Mutating a minibinder against a Lacticaseibacillus AbiEi family antitoxin

The starting design is an 85-residue minibinder against a type IV toxin-antitoxin system AbiEi family antitoxin domain-containing protein from Lacticaseibacillus. It lies on the target mainly through its second and third helices and the acidic loop between them. All structures and binding effects here come from computation, and none was measured in a lab.

Target: MKRVREGRAMQPIDSIFNRGLFTTQMAYEAGLSKRDLKAALTDGLITKMTRGVYARAGMPYDIYAMIALIYPNGIFAKMSALALYDMTDELPKHIDMAFPNGYSNKNLVSHQIKPFRQQPDRLMLGLTEVTTTSGATVTVYSPTRTLLDIWDDPQIDTAVRLEALKEYMSRFRSSQSDRELMHFKNKLYANSTIDYALEVLV

Starting design: MDRFEKLKEELLELLKEAEENGNENFLLFKIKYRAFVQLVARLEDDDDDDDDIDIEEDKKNQLMFLKIVNPEAAEDFQEFLEELE

Predicted complex (target, then binder):
Amino acid sequence: MKRVREGRAMQPIDSIFNRGLFTTQMAYEAGLSKRDLKAALTDGLITKMTRGVYARAGMPYDIYAMIALIYPNGIFAKMSALALYDMTDELPKHIDMAFPNGYSNKNLVSHQIKPFRQQPDRLMLGLTEVTTTSGATVTVYSPTRTLLDIWDDPQIDTAVRLEALKEYMSRFRSSQSDRELMHFKNKLYANSTIDYALEVLV
Amino acid sequence: MDRFEKLKEELLELLKEAEENGNENFLLFKIKYRAFVQLVARLEDDDDDDDDIDIEEDKKNQLMFLKIVNPEAAEDFQEFLEELE
């Protein structure tokens, strides 16, 4: 990762608090001490969102950025990926994240995360990043992988799937993405009808 | 903690090398770095009595994830966890 600023200067203390969301390590890298964090909590300048994650008090925050900080291993999927790509008008009722089989479920419920469990040979296909509206970078499945996941999910309304398909066709489709889609389809959803849907839509 | 910072610096250097050399697994290394840094932050923030993140669960989850994305890193992480005990 390359920074615009030369010399990798430490951020001023008030600059880290103005981020809205930050981790303990981000604070330490900016030159804050554990004492500084405790004082800021006591003074009501920040709130502790969970262990190791803080927010500026009284400031709205980006839910996707927050969840990505809490679960750095999670991969946004399905309806959450559609929302991140602006491929749906639906308001998400929960956060969809992919995790490997056996990943603990205990704390996910408290953050309204619906896990999308994946075997190892499926988990890593189509990983990418997007920048959220707050400027945070989060890990998400690509539009191609996302389309396949939702097309095969009977709990997702047909209208939502068709809207996502239309958005994919107009904004993301290319000859390269078609090759990726067939590769992902054969590996993940060999019997998916998505390839027929792509042939009949213009 | 000096050993946390040392290991963090090693992982950051590996991430920088992966980016500069165009390693196709750069994103996976970035995910590993973020997960490790977050675990360290949680360990250093251990005095919260109302915690919705279970540290032992988090260690298990991160190890499981690393075994999938980078088995060699998982071995390094396992050794690191054993040093904390």

Helix 2 runs from the target's Met124 and Leu127, past Pro72, to Thr24 and Gln25. The loop faces the target's Lys48, Arg51 and Lys106, and helix 3 covers its Pro100 to Ser104 stretch. Each candidate mutates the best binder so far, the working design, and is compared with it.

The first candidate is K32M, at a helix 2 lysine with no steady target contact. After this mutation, the binder is predicted to show a large gain in affinity, and it becomes the working design. The methionine makes no steady contact either, so the contacts don't explain the gain. Removing a charge here may help the binder's own packing.

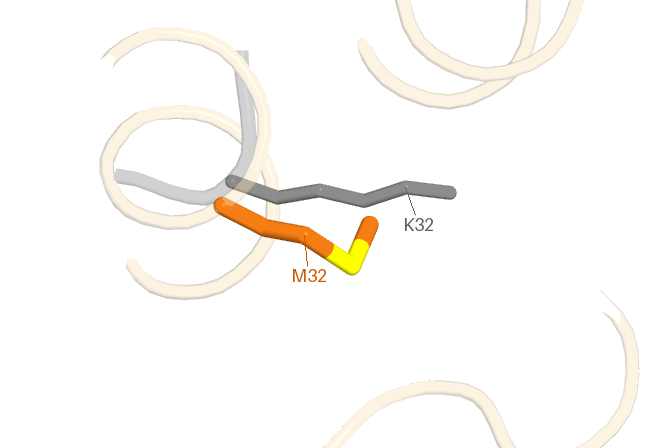
K32M with no target residue close enough to draw; close-ups show old side chains in gray, new ones in orange and target residues in blue. Only one of the repeated predictions is pictured each time, with dashes for its possible hydrogen bonds; the discussion ignores those that don't recur across predictions.

Next, R34K comes with N61S. Binder Arg34 forms a salt bridge with target Glu129, while binder Asn61 rests on target Tyr103 and hydrogen bonds to the Ser104 backbone. The predicted effect is that binding gets neither stronger nor weaker, so neither mutation is kept. The lysine only grazes the target, and the serine hydrogen bonds to target Asn73 while staying on Tyr103. Losses and gains may cancel.

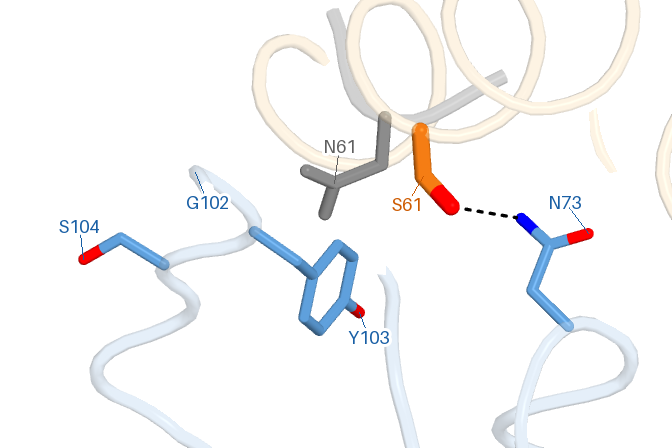
N61S with target Asn73, Gly102, Tyr103 and Ser104.

D51H replaces a loop aspartate that has no steady contact in the working design. Our model suggests that it does not affect recognition of the target, and it is left out. The histidine only brushes target Asn107, so this position probably contributes little.

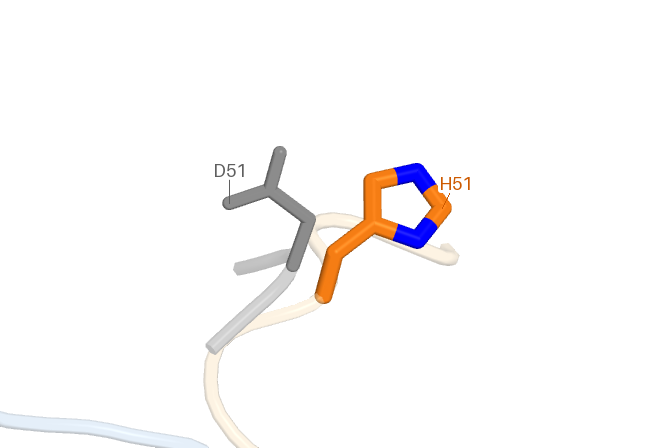
D51H, with no target residue near enough to be drawn.

D54N and E57V remove acidic side chains together. Binder Asp54 pairs with target Lys106, and binder Glu57 hydrogen bonds to target Ser104, Asn107 and the Lys106 backbone. The pair seems unfavorable to predicted binding and is dropped. The asparagine bonds to target Asn105 and the valine leans on Tyr103. That is plausibly a poor trade for the polar network, though the blame can't be divided.

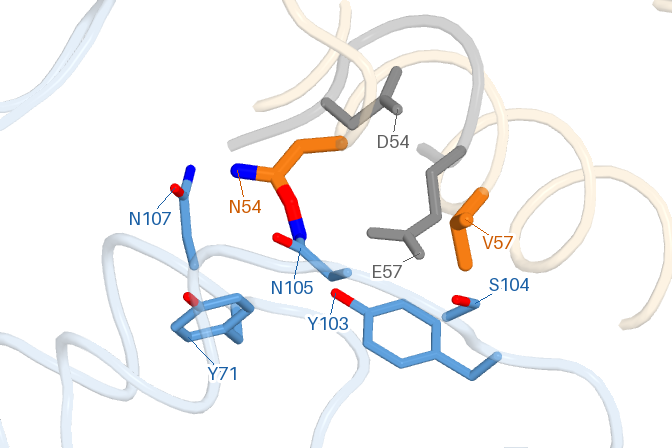
E57V and D54N, with the old binder laid onto the new pose, beside target Tyr103, Ser104, Asn105 and Asn107.

A35D changes a helix 2 alanine that sits against target Pro72. Bearing this mutation, the binder is expected to bind less strongly, so the alanine stays. The aspartate keeps the proline contact and adds a hydrogen bond to target Asn73. Stripping water from a carboxylate in this close spot probably costs more than the bond returns.

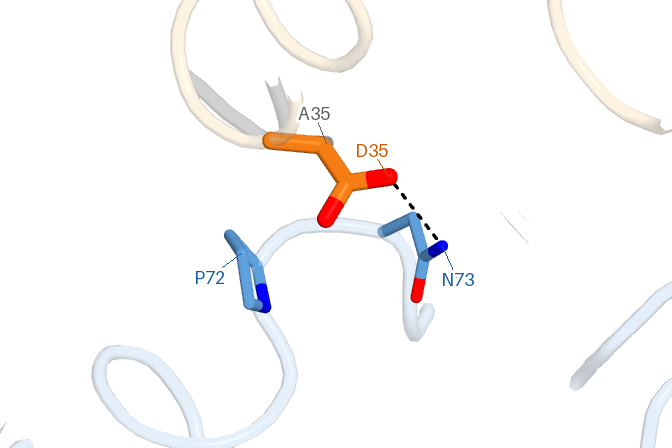
A35D beside target Pro72 and Asn73.

F65L swaps a helix 3 phenylalanine that lies against target Asn73. The thing to know is that it leaves the modelled interaction about where it was, and it isn't adopted here. The leucine hardly reaches Asn73, which suggests the aromatic ring itself is dispensable.

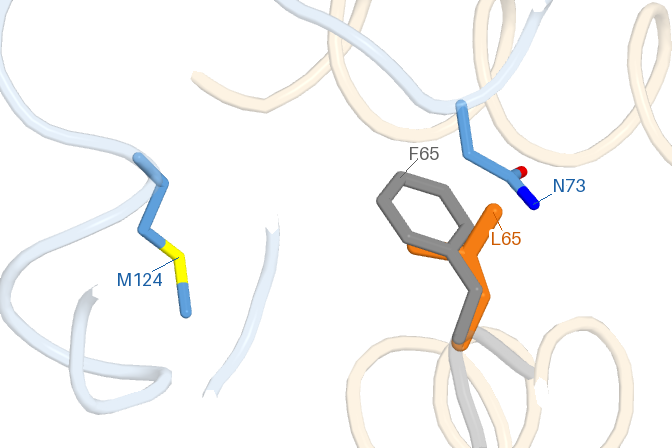
F65L with target Asn73 and Met124.

I31N alters a helix 2 isoleucine in contact with target Asn73 and Thr139. After I31N, predicted affinity rises, and the mutation joins K32M in the working design. The asparagine rests on target Pro72 and hydrogen bonds to its backbone and to Thr139, while binder Met32 gains a backbone bond to target Asn73. An amide probably satisfies polar groups that isoleucine could only cover.

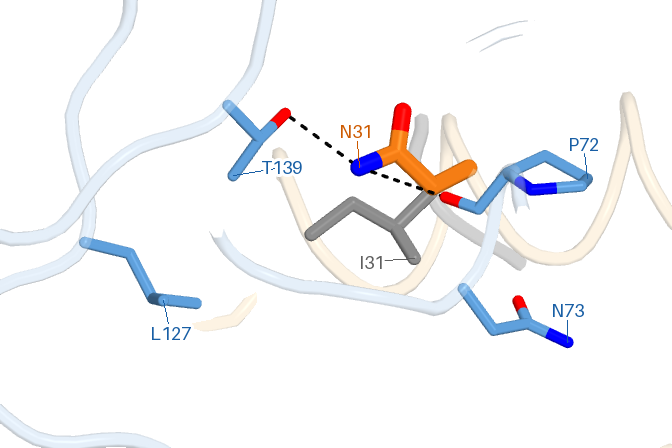
I31N among target Pro72, Asn73, Leu127 and Thr139.

E19K and N61M arrive together. Binder Glu19, on helix 1, has no steady target contact, and binder Asn61 still meets target Tyr103 and the Ser104 backbone. The predicted effect is weaker binding, and the pair is set aside. The lysine makes no steady contact, while the methionine nestles among target Asn73, Phe99, Pro100 and Tyr103. The pose shifts and binder Asn31 loses its hold on target Pro72, but which mutation is responsible is unclear.

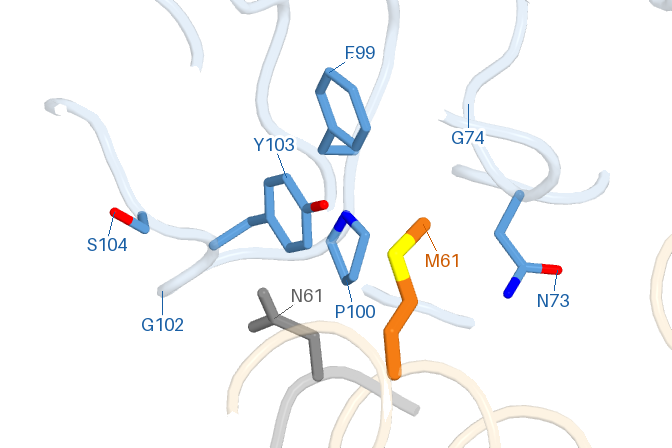
N61M with target Asn73, Phe99, Pro100 and Tyr103.

L27F is paired with F65H. Binder Leu27 lies along target Leu127, Thr128 and Glu129, and binder Phe65 now touches target Asn73, Pro100 and Tyr103. Our model suggests the pair hinders recognition, so both are discarded. The new phenylalanine keeps the leucine's partners, while the histidine hydrogen bonds to Asn73 and lets go of Pro100 and Tyr103. Extra bulk at 27 or polarity at 65 could be at fault.

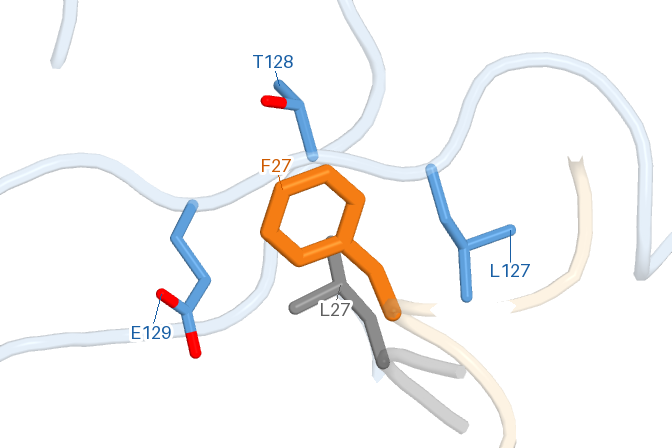
L27F against target Leu127, Thr128 and Glu129.

F65N changes that same Phe65 alone, with its contacts to target Asn73, Pro100 and Tyr103. In the working design it seems unfavorable to computed binding and isn't kept. The asparagine touches only Asn73. Since leucine was tolerated earlier with little contact, the trouble is probably lost hydrophobic character more than any particular lost partner.

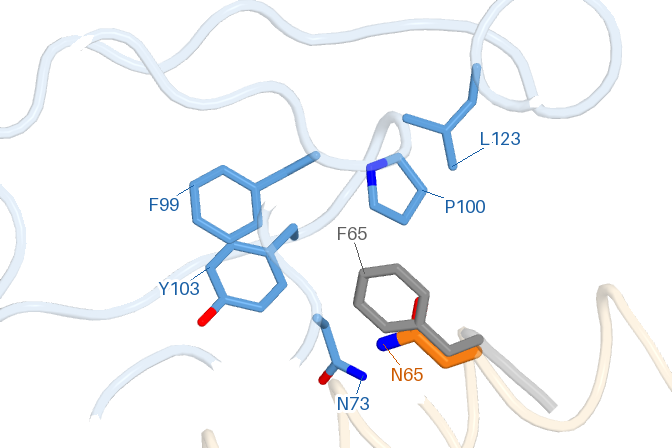
F65N with target Asn73, Phe99, Pro100, Tyr103 and Leu123.

L27K puts a lysine in place of the leucine lying along target Leu127, Thr128 and Glu129. Bearing it, the binder is predicted to bind much less strongly, and the leucine stays. The lysine still touches Thr128 and Glu129 but loses Leu127 and forms no salt bridge with the glutamate. The leucine-to-leucine contact appears to matter a good deal.

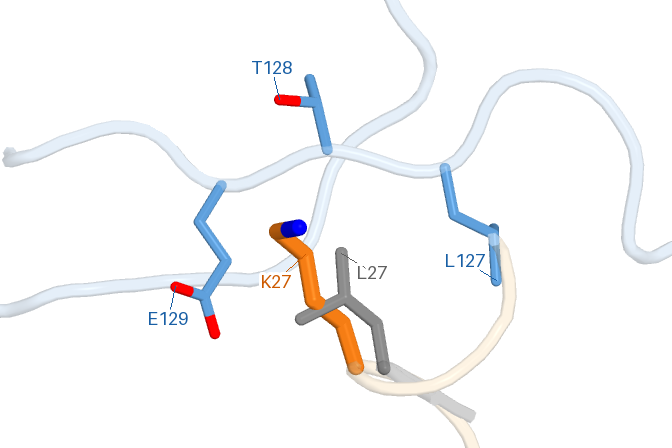
L27K with target Leu127, Thr128 and Glu129.

Q62H replaces a helix 3 glutamine that just skims target Asn73. This one leaves the predicted interaction essentially alone and is passed over. The histidine skims the same residue, so one marginal polar contact probably stands in for another.

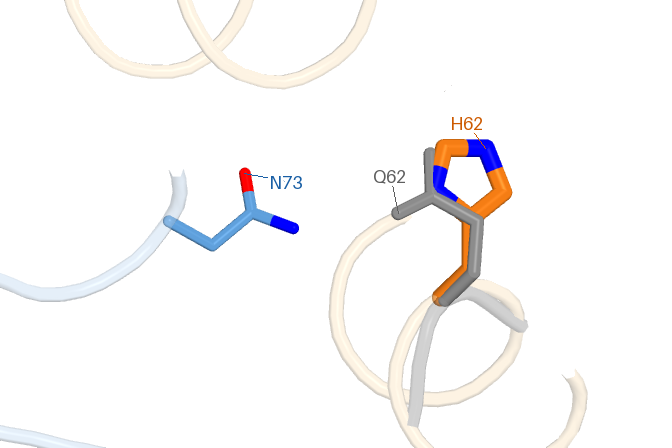
Q62H near target Asn73.

D47R reverses the charge of a loop aspartate in faint contact with target Lys38. After this mutation, computed affinity is on a par with the working design, which stays as it is. The arginine only grazes target Arg51, while binder Asp46 and Asp51 pick up salt bridges and Asp45 loses one. The loop may have enough acidic residues to swap partners at little cost.

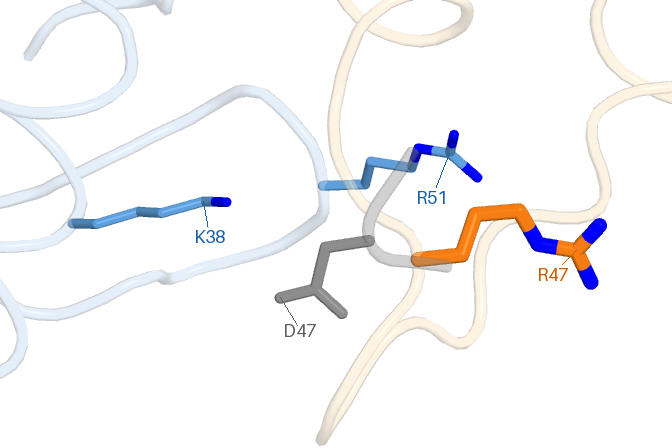
D47R with target Lys38 and Arg51.

N31V replaces the asparagine that hydrogen bonds to target Thr139 and the Pro72 backbone. The expected effect is that binding gets weaker, so the asparagine remains. Valine touches target Asn73 and Thr139, as isoleucine did, without hydrogen bonding. With both branched hydrocarbons behind asparagine, this site appears to prefer a polar side chain.

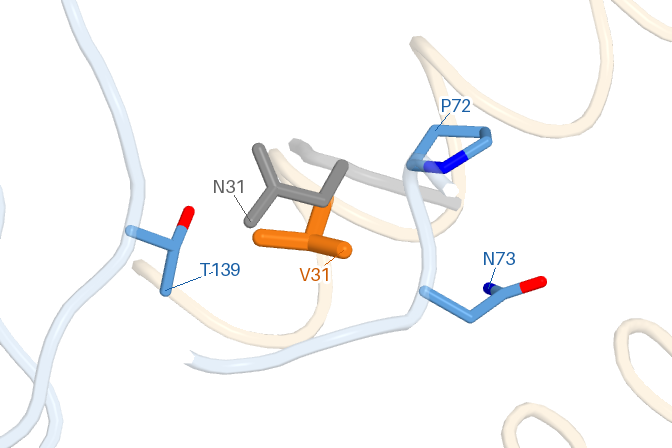
N31V with target Pro72, Asn73 and Thr139.

N61M and F65L are now combined. Binder Asn61 meets target Tyr103 and the Ser104 backbone, and binder Phe65 touches target Asn73, Pro100 and Tyr103. Our model suggests the pair enhances recognition, and both enter the working design. The methionine packs among target Asn73, Phe99, Pro100 and Tyr103, while the leucine touches only Asn73. The smaller leucine may leave room for the methionine, since the old ring shared most of those partners. Neither was tried alone in this background, so the credit goes to the pair.

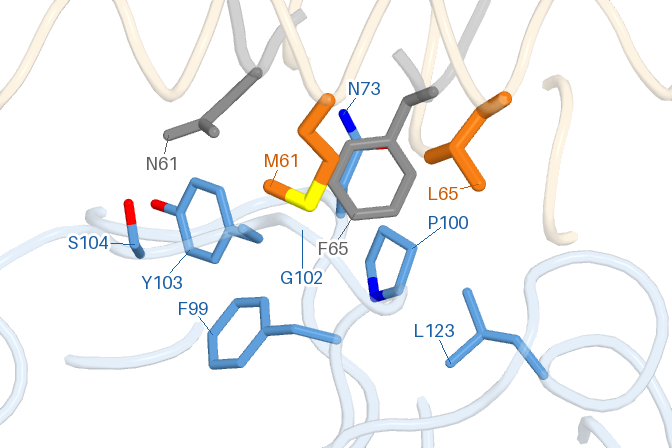
N61M and F65L with target Asn73, Phe99, Pro100 and Tyr103.

L27N comes with V37H. Binder Leu27 still lies along target Leu127 to Glu129, and binder Val37 rests on target Gln25. Together they seem unfavorable to modelled binding and are not carried forward. The asparagine stays against Leu127 and Thr128 and bonds to the Leu127 backbone, while the histidine has no steady contact. Both give up nonpolar surface, and either could account for the loss.

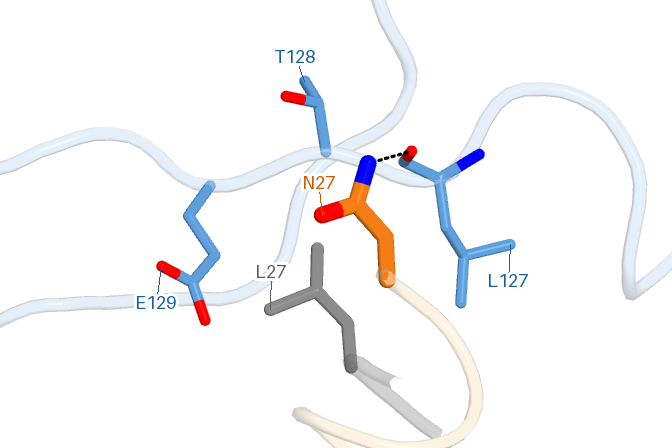
L27N with target Leu127, Thr128 and Glu129.

A41D changes a helix 2 alanine that touches target Thr24. Bearing it, the binder is expected to bind with about the same strength, and the alanine is retained. The aspartate hydrogen bonds to Thr24, but binder Glu44 and Asp45 lose their links to target Lys34 and Lys48, which may offset the new bond.

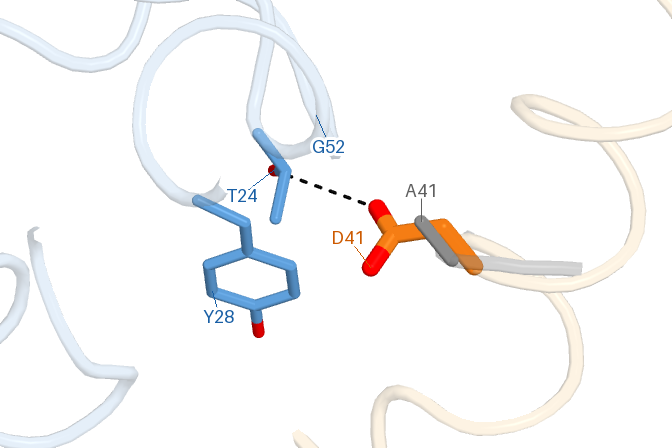
A41D with target Thr24, Tyr28 and Gly52.

L28K replaces a helix 2 leucine nestled against target Met124 and Leu127. The thing to know is that it greatly weakens the predicted interaction, so it is not kept. The lysine reaches Met124 but loses Leu127. As at position 27, a charged side chain probably suits this nonpolar patch poorly.

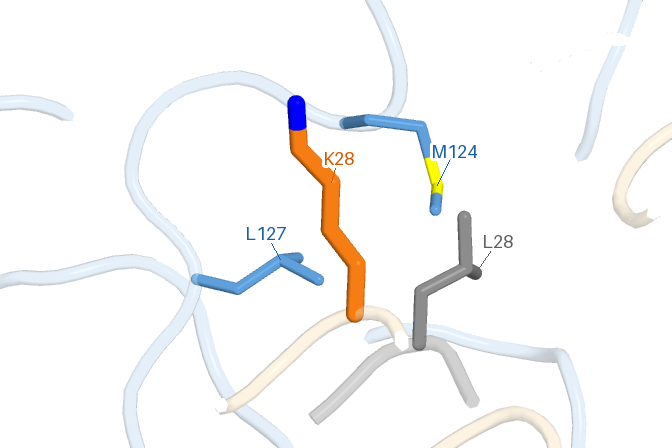
L28K with target Met124 and Leu127.

The best design overall carries I31N, K32M, N61M and F65L. It is predicted to bind far better than the start, with a confidently modelled interface.

Final design: MDRFEKLKEELLELLKEAEENGNENFLLFKNMYRAFVQLVARLEDDDDDDDDIDIEEDKKMQLMLLKIVNPEAAEDFQEFLEELE

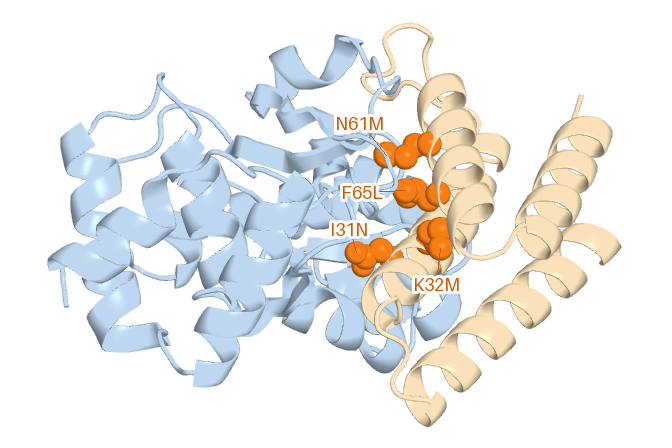
The whole final complex, with the target pale blue, the binder pale orange and the side chains that differ from the start as orange spheres.

For this target, the predictions favor leucines at binder positions 27 and 28, covering target Leu127 and Met124. They favor asparagine at 31, which in the final design still touches target Pro72 and hydrogen bonds to Thr139, and alanine over aspartate at 35. Methionine beats lysine at 32, for reasons the contacts don't reveal. On helix 3 they favor Met61 together with Leu65, the methionine filling the site by target Phe99, Pro100 and Tyr103. Binder Asp54 and Glu57 look worth keeping, on evidence from changing both at once, while positions 41, 47, 51 and 62 tolerate the swaps tried.

The predictions argue most strongly against lysine at 27 or 28, and also against a branched hydrocarbon at 31 or a small polar residue at 65. A new hydrogen bond is not enough by itself, as the aspartates at 35 and 41 suggest.